The surface that this nanobody covers on its target, a DUF2019 domain-containing protein from an unclassified Rhodoblastus, is built mostly of helices, with contributions from connecting loops and the C-terminal tail. Aromatic side chains lie among charged groups of both signs. Nothing here has been assayed: every structure and every effect on binding is a computed prediction.

The target sequence is MVIKWSQLVIPDLVQEFKQSAMTYYSACDDENFRKQKVKVKHTNKIIEALDCFGAEGRLALVPLLDDPDQGIRVVAAAFLLKRFPEQAIAALEEVRKGPTYFPRMDAWSFLDSYAKGKWCR

The starting nanobody is QVQLVESGGGLVQAGGSLRLSCAASGSTLSLYYVGWYRQAPGKQRDFLAVISDDGNTDYADSVKGRFTISRDNAKNTAYLQMNSLKVEDTAVYYCAAIPAGNQLLYYWGQGTQVTVSS

This is the structural model for those sequences.
């Protein structure tokens, strides 16, 4: 399926972002490397499309830091850490203390990488 | 792409110890964060431990003080030392790796069975 991400408006991009994040963690749980890889690429393309709107694009992801799905919270925080560090850090710290393996490992690794000044997203 | 193979599992009596290994090939493990998780039948995956590319660690509360994660980048291998084993530690144990620097791309091994008898 070929999606022209650059043709979507912000609300549509946010919905695609949520779907991509959930599918990514489902692929991790299913040990489906190919699907995992596809969703990483989709998420990156969605972020590129959001960035074409300037600061307004990434700002639209901030409400996702309170999404009931912890996978959505973690992936959103990854792309908000640089621009909205206080809110993103709070969301990651909450997930890092939880029991679920893949979101917890991501949350910890993102916080560790950010604290070392190695964050580029 | 890194490939991971776990080893060191087996049958051990409660109170005993095991050391699991996560041997990497196809890439240098020094580029990766490495974690361990386990899964028992009918249960969700339990996070156990993670070690960063430069050696920072975190542990699940349930294993803190009993399990130690480490890495030996010269041997391209990560380890999980498990002490004071309990029957509830019975599970398949997996290592997983993600590239350092915030990538969302996991690699994982096939798992190794650990069985703790009372």
């Amino acid at each position: 399926m070929v999606i022209k991400w650059s043709q979507l408006v912000i609300p549509d991009l946010v919905q695609e972002f949520k779907q991509s994040a959930m599918t990514y963690y489902s692929a991790c749980d299913d040990e489906n490397f190919r699907k995992q890889k596809v969703k990483v690429k989709h998420t990156n393309k969605i972020i590129e499309a959001l960035d074409c709107f300037g600061a307004e694009g990434r700002l639209a992801l901030v409400p996702l830091l309170d999404d009931p799905d912890q996978g959505i919270r973690v992936v959103a925080a990854a792309f908000l850490l640089k621009r909205f560090p206080e809110q993103a850090i709070a969301a990651l710290e909450e997930v890092r203390k939880g029991p679920t393996y893949f979101p917890r490992m991501d949350a910890w690794s993102f916080l560790d990488s950010y604290a070392k000044g190695k964050w580029c997203r | 792409q890194v490939q991971l193979v776990e080893s060191g599992g087996g049958l051990v009596q409660a109170g005993g110890s095991l050391r699991l290994s996560c041997a990497a090939s196809g890439s240098t493990l020094s580029l990766y964060y490495v974690g361990w998780y386990r899964q028992a039948p009918g249960k969700q995956r339990d996070f156990l431990a993670v070690i960063s590319d430069d050696g920072n660690t975190d542990y699940a509360d349930s294993v803190k003080g009993r399990f130690t994660i480490s890495r030996d980048n010269a041997k391209n291998t990560a380890y999980l030392q498990m002490n004071s084993l309990k029957v509830e530690d019975t599970a398949v144990y997996y290592c997983a790796a993600i590239p350092a620097g915030n990538q969302l791309l996991y690699y994982w091994g096939q798992g190794t069975q650990v069985t703790v008898s009372s």

Residues are numbered sequentially along each chain, without an antibody numbering scheme. At the outset, the binder's CDR1 and CDR2 gather around target Trp108, Asp112 and Lys116, CDR3 reaches from target Tyr24 and Phe33 to the tail, and the framework meets target Tyr101 and Phe102. Each mutant is made from the best design so far, the parent, and compared with it.

The first mutant combines D54E and N56R in CDR2. Binder Asp54 pairs with target Lys116, while Asn56 rests on target Trp108 and hydrogen-bonds to Asp112. The model says these replacements leave the interface about as strong as before, and the parent stays. Glu54 pairs with target Lys118 instead. Arg56 forms a salt bridge to target Asp112 but approaches the like-charged Lys116, which loses its bridge to binder Asp53. The gains and losses may cancel.

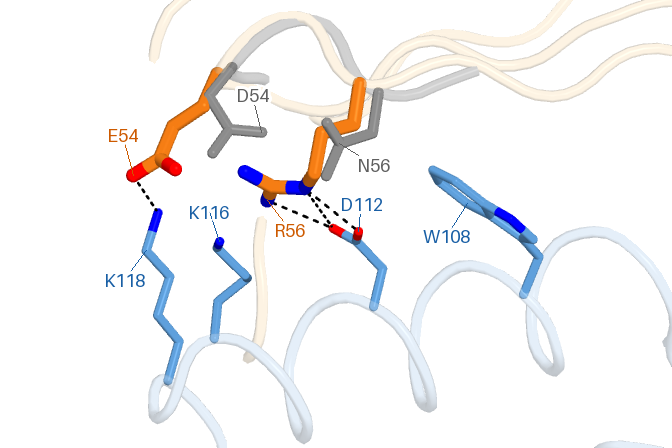
D54E and N56R beside target Trp108, Asp112, Lys116 and Lys118, with old side chains gray, new ones orange and target residues blue. Each close-up shows one of several predicted models, with close polar atoms joined by dashes; only those that persist from model to model count as bonds in the text.

G35H replaces a CDR1 glycine that only grazes target Tyr101 and Met105. For this mutant we would expect weaker binding than the parent's, and it is set aside. His35 packs against target Met105, but binder Ala96 leaves Tyr101 and binder Asp58 loses its bridge to Arg96. A side chain here probably disturbs the surrounding fit.

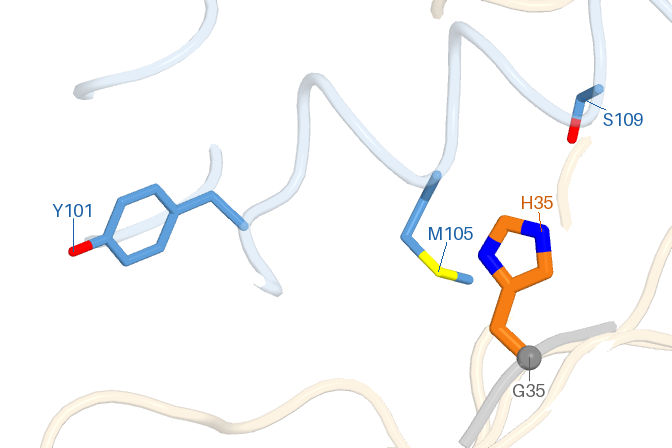
G35H with target Tyr101, Met105 and Ser109.

Next come Y33K and T57R. Binder Tyr33 lies against target Trp108, Ser109 and Asp112, hydrogen-bonding to Asp112 and Lys116; Thr57 hardly reaches Trp108. What the pair produces is essentially unaltered predicted binding, so neither is kept. Lys33 bridges to target Asp112 and hydrogen-bonds to Ser109 and Ser113, while Arg57 finds no lasting partner. These polar contacts may compensate for the lost ring.

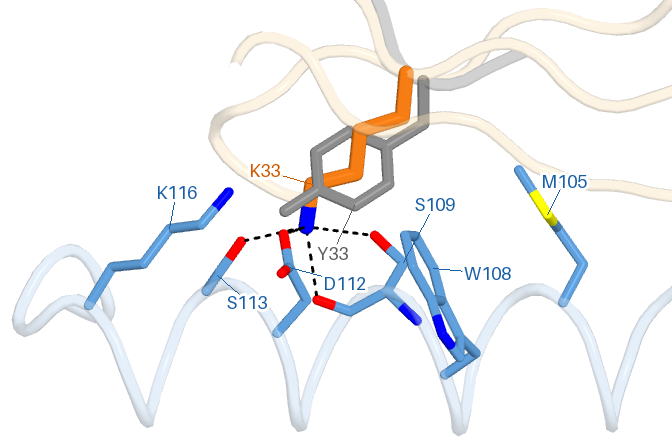
Y33K with target Trp108, Ser109, Asp112 and Ser113.

N56R returns alongside I98L and L104F in CDR3. Binder Asn56 still meets target Trp108 and Asp112, Ile98 skims Met105, Asp106 and Ser109, and Leu104 packs on Tyr24 and Phe110. Predicted recognition of the target is better, and this mutant becomes the parent. Arg56 again bridges to target Asp112, and Leu98 remains marginal. Phe104 extends the packing to target Val75, Ala78 and Phe79. Fuller occupation of this hydrophobic pocket is a plausible cause, although no replacement is isolated.

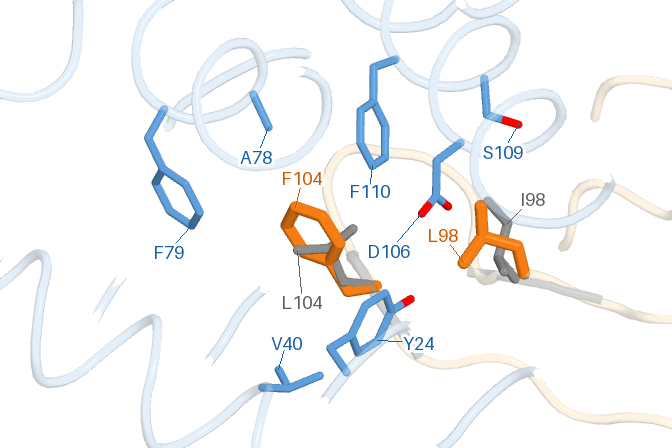
L104F and I98L with target Tyr24, Ala78, Phe79, Asp106 and Phe110.

L29S and G101V alter binder Leu29, which has no steady contact, and Gly101, which brushes target Ser113 and Trp119. According to the prediction, they make the binder better at holding the target, and both are carried forward. Ser29 makes no steady contact either, and Val101 only skirts target Ser113 and Lys118. Elsewhere, binder Tyr32 gains a hydrogen bond to target Lys118, and binder Tyr33 gains bonds to Ser109 and Ser113. The effect may be indirect, through loop conformation.

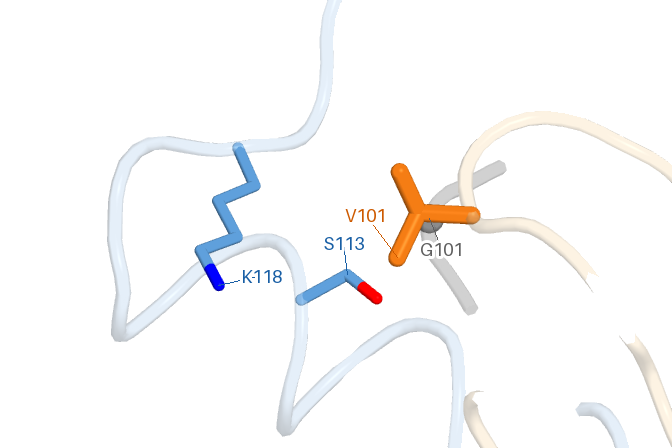
G101V with target Ser113 and Lys118.

G35I, S52N and L98P are made together. Binder Gly35 and Leu98 both sit at the edge of contact with target Met105, and Ser52 rests on target Trp108. In the model this mutant looks like a much worse binder than the parent, which is retained. Ile35 packs on target Met105 and Asn52 hydrogen-bonds to Asp112, but Pro98 has no steady contact, and binder Tyr32 and Tyr33 lose hydrogen bonds. Crowding at 35 or 52, or a backbone constrained by proline, could be responsible.

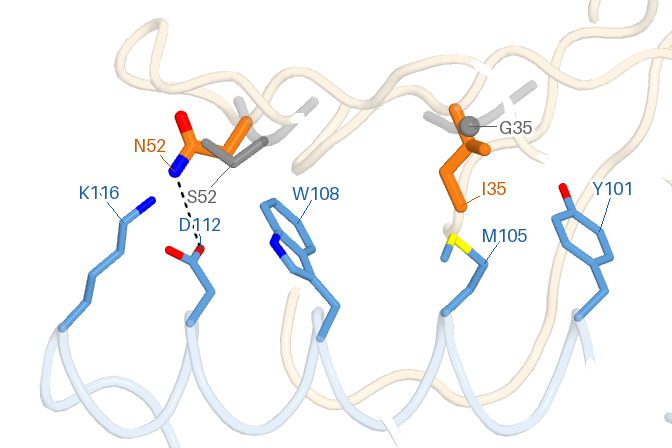
S52N and G35I with target Met105, Trp108 and Asp112.

D58E lengthens a CDR2 acid that pairs with target Arg104 and lies against target Trp108. The model says the interface is about equally strong, and Asp58 stays. Glu58 also reaches target Arg96 and hydrogen-bonds to Trp108, while binder Tyr32 loses its bond to Lys118. Either acid appears to suit this basic patch.

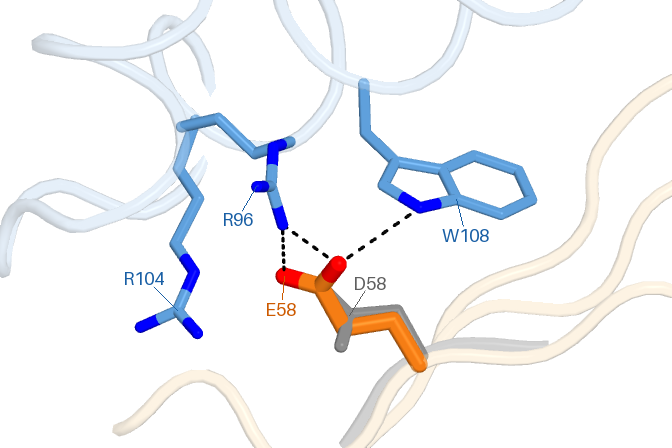
D58E with target Arg96, Arg104 and Trp108.

V50S, S52M and Y107I change binder Val50, which packs on target Met105 and Trp108; Ser52, against the same tryptophan; and Tyr107, on target Phe33. We would expect much weaker binding than the parent's, and the mutant is dropped. Ser50 and Ile107 scarcely reach their partners. Met52 spreads onto target Asp112, which loses its hydrogen bond to binder Tyr33 and gains one to binder Tyr32. Lost hydrophobic packing and added bulk at 52 may both contribute.

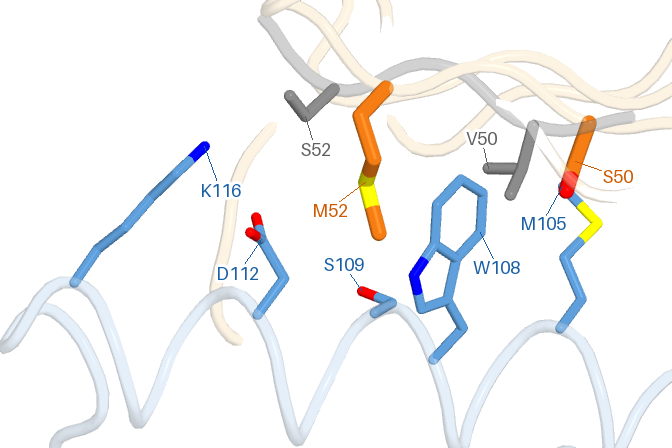
S52M and V50S with target Met105, Trp108 and Asp112.

The next mutant carries D58W, A96M and F104K. Binder Asp58 pairs with target Arg104, Ala96 touches Tyr101, and Phe104 sits among Tyr24, Ala78, Phe79 and Phe110. What results is far weaker predicted binding, so the parent stands. Trp58 keeps contact with target Trp108 but cannot form the salt bridge, and Met96 leaves Tyr101. Lys104 reaches target Asp106 and gives up Ala78 and Phe79. A charge in this nonpolar pocket is probably costly, though its share cannot be separated.

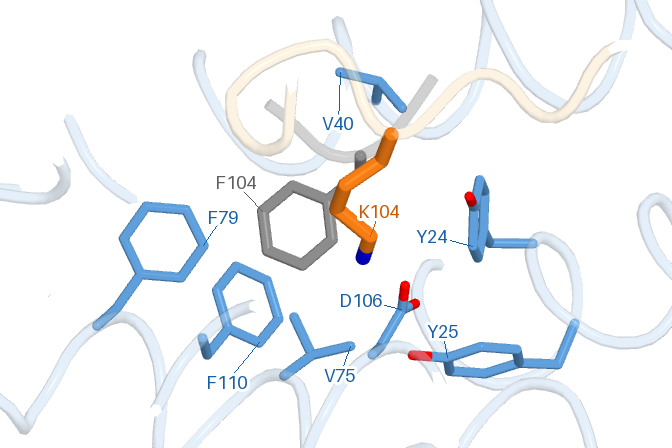
F104K with target Tyr24, Phe79, Asp106 and Phe110.

D54E is now made alone, replacing the binder aspartate that pairs with target Lys116 near the like-charged Asp112. Predicted recognition is intact but no better, and the parent is unchanged. Glu54 keeps the salt bridge and packs against the lysine, suggesting that the acid's length matters little.

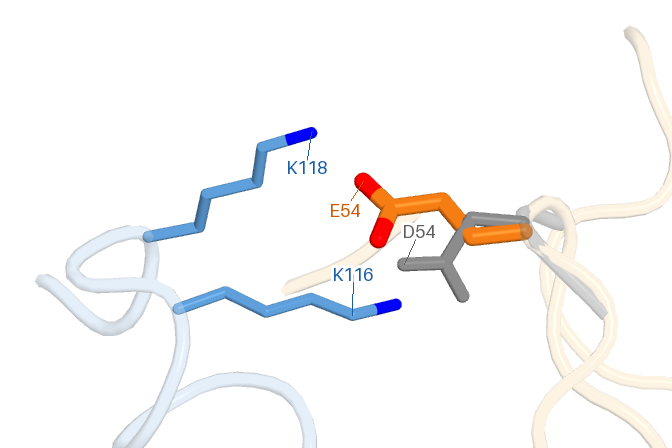
D54E with target Lys116 and Lys118.

G35E and F104L replace the binder glycine near target Tyr101 and Met105 and the phenylalanine in the pocket by target Phe79. According to the prediction, the binder becomes far worse at holding the target, and both are discarded. The model finds no reliable docking arrangement, so contacts offer no explanation. Since the starting design docks with Leu104, suspicion falls mainly on the acid at 35.

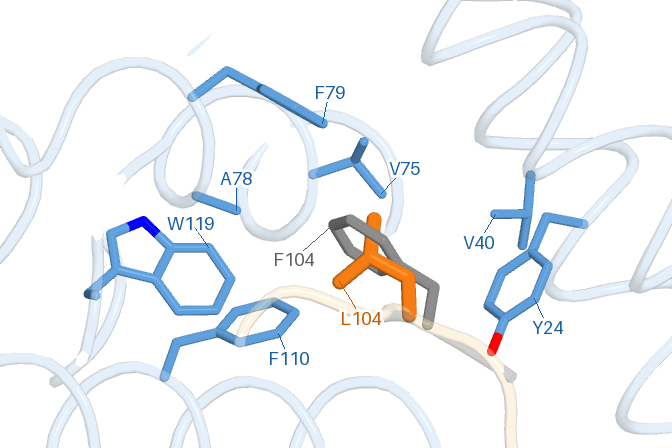
F104L with target Tyr24, Ala78, Phe79 and Phe110.

S52L, R56K and N102F follow. Binder Ser52 and Arg56 lie on target Trp108, with the arginine bridging to Asp112. Binder Asn102 packs along the target's tail from Trp119 to Arg121 and hydrogen-bonds to the backbone of Lys118 and Cys120. This mutant looks like a far worse binder in the model and is not kept. Lys56 preserves the bridge, but Phe102 touches only target Cys120. Leu52 packs on target Trp108 and Asp112, while binder Tyr33 leaves the tryptophan. Loss of the tail's hydrogen bonds and crowding at 52 are both plausible causes.

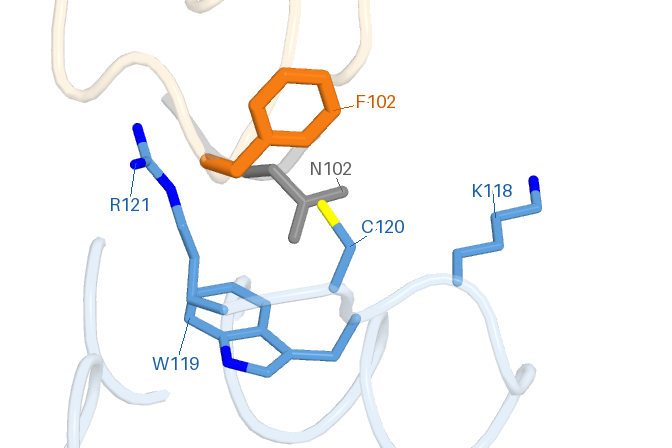
N102F with target Lys118, Trp119, Cys120 and Arg121.

Y106L replaces a CDR3 tyrosine that packs on target Phe102, Met105 and Asp106 and hydrogen-bonds to the aspartate. The model says this strengthens the interface, and the mutant becomes the parent. Leu106 gives up the bonds to target Asp106 but still packs there and on Met105, and its backbone bonds to Tyr24 as well as Gln36. Binder Tyr37, in the framework, shifts from target Glu31 and Tyr101 to Phe102 and Met105. The smaller side chain seems to let the framework settle into a better fit.

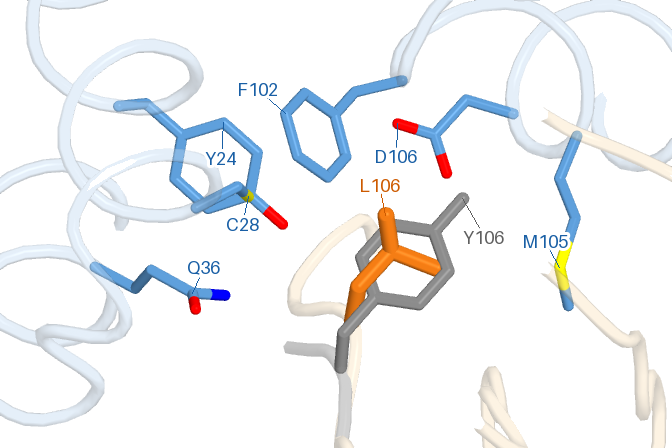
Y106L with target Tyr24, Gln36, Phe102, Met105 and Asp106.

D53Y and F104W replace binder Asp53, paired with target Lys116, and Phe104, now packed on target Val40, Thr43, Phe79 and Phe110. We would expect binding on par with the parent's, and neither is adopted. Tyr53 has no steady contact, whereas Trp104 adds packing on target Tyr24 and Val75. The pocket evidently accommodates a larger ring, though any benefit could be masked by the lost salt bridge.

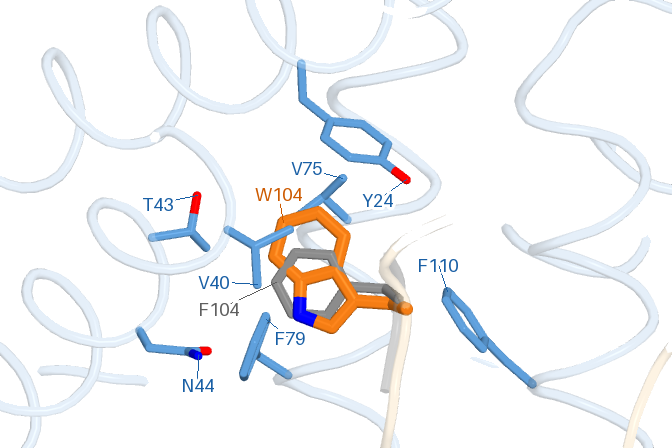
F104W with target Tyr24, Val40, Thr43, Val75, Phe79 and Phe110.

Y32W and S52K alter binder Tyr32, which rests on target Lys118, and Ser52, against target Trp108. What they produce is much weaker predicted binding, and the parent remains. No dependable model of the complex emerges, so the cause is uncertain. The result is consistent with limited room at 52, but Trp32 may also contribute.

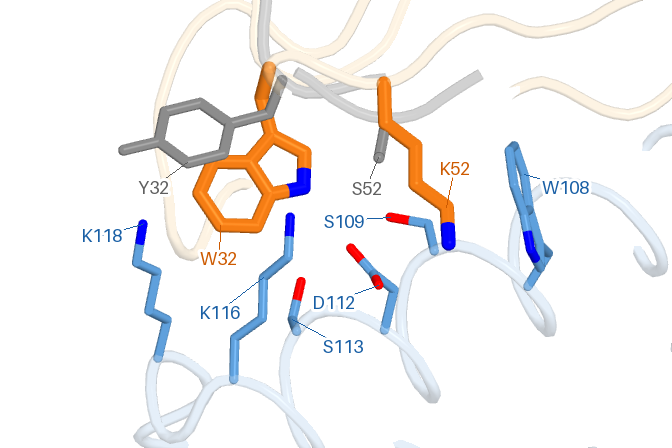
Y32W and S52K with target Trp108, Asp112, Lys116 and Lys118.

G35V is paired with Q103A. Binder Gly35 lightly touches target Met105, and Gln103 grazes Phe110 and Trp119. Predicted recognition is far poorer, and the mutant is discarded. Ala103 stays peripheral. Val35 packs on target Met105, while binder Tyr37 loses that contact and its hydrogen bond to the backbone of target Phe102. Once more, a side chain at 35 appears to displace its neighbours, although Q103A is not tested separately.

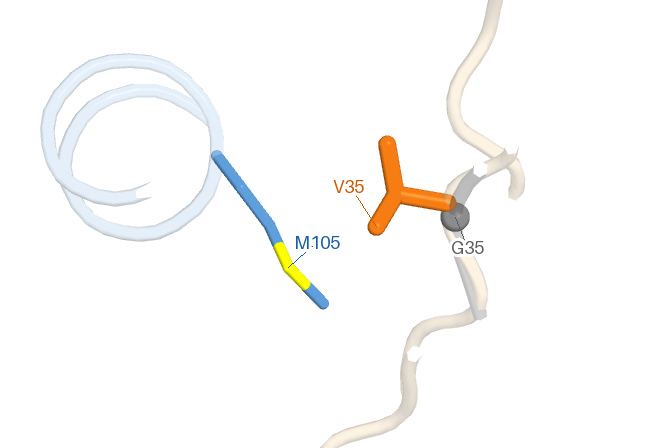
G35V with target Met105.

R56S shortens the binder arginine that lies on target Trp108 and bridges to Asp112 close to Lys116. According to the prediction, the binder is no better or worse at holding the target, and Arg56 stays. Ser56 still touches target Trp108 and now hydrogen-bonds to Lys116. Relief of charge repulsion may offset the lost bridge.

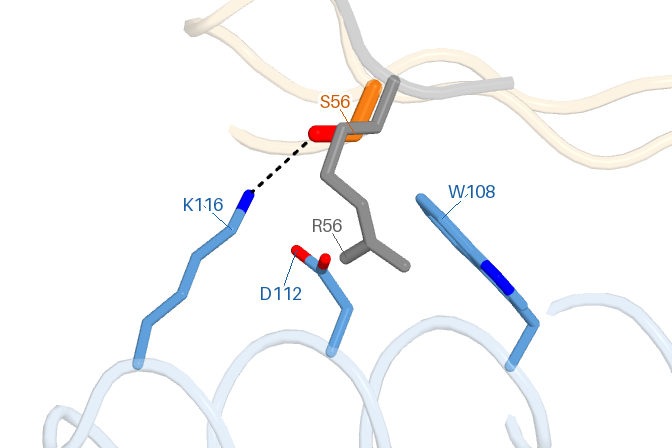
R56S with target Trp108, Asp112 and Lys116.

F104L, L105T and L106I change a continuous stretch of CDR3. Binder Phe104 fills its pocket, Leu105 packs on target Phe33, Gln36, Lys37 and Val40, and Leu106 packs on Met105 and Asp106. The modelled mutant looks like a worse binder than the parent and is set aside. Leu104 loses target Thr43, and Thr105 retains only Phe33. Ile106 shifts to target Phe102 and loses the backbone bond to Tyr24. Smaller or beta-branched side chains probably fit this stretch less well, though no single replacement can be blamed.

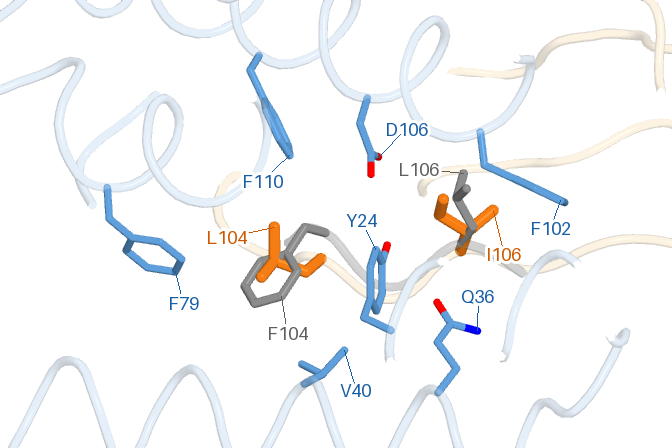
F104L and L106I with target Tyr24, Gln36, Val40, Phe79, Phe102 and Phe110.

The best design is therefore the Y106L mutant, which also carries L29S, N56R, I98L, G101V and L104F. Its interface is modelled with confidence, and it is predicted to bind far better than the starting nanobody.

Its sequence is QVQLVESGGGLVQAGGSLRLSCAASGSTSSLYYVGWYRQAPGKQRDFLAVISDDGRTDYADSVKGRFTISRDNAKNTAYLQMNSLKVEDTAVYYCAALPAVNQFLLYWGQGTQVTVSS

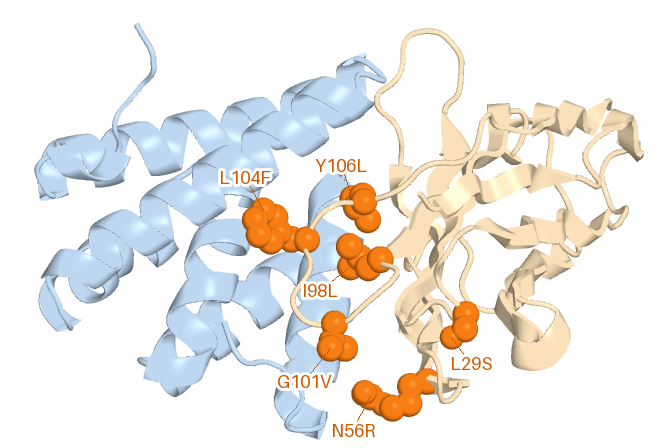
The final complex, with the target pale blue, the binder pale orange and side chains that differ from the start shown as orange spheres.

Against this target, the predictions favor a hydrophobic CDR3 anchor: an aromatic ring at binder position 104 in the pocket by target Phe79 and Phe110, leucine at 105 against Phe33 and Val40, and leucine rather than tyrosine at 106 against Met105. The preference at 106 is the only gain traced to a single replacement. The best design also keeps binder Asn102 bonded to the backbone of the target's tail, Val50 on Met105 and Trp108, Tyr107 on Phe33, and an acid at 58 facing Arg104.

The polar rim around target Asp112 and Lys116 is more permissive, accepting tyrosine or lysine at binder position 33, either acid at 54, and arginine or serine at 56. Extra salt bridges there bring no clear predicted gain. The predictions argue against a charge at 104 and against any side chain larger than serine at 52, though both were tried only alongside other replacements. They argue most directly for keeping glycine at 35, where every substitution tried belongs to a mutant with weaker predicted binding.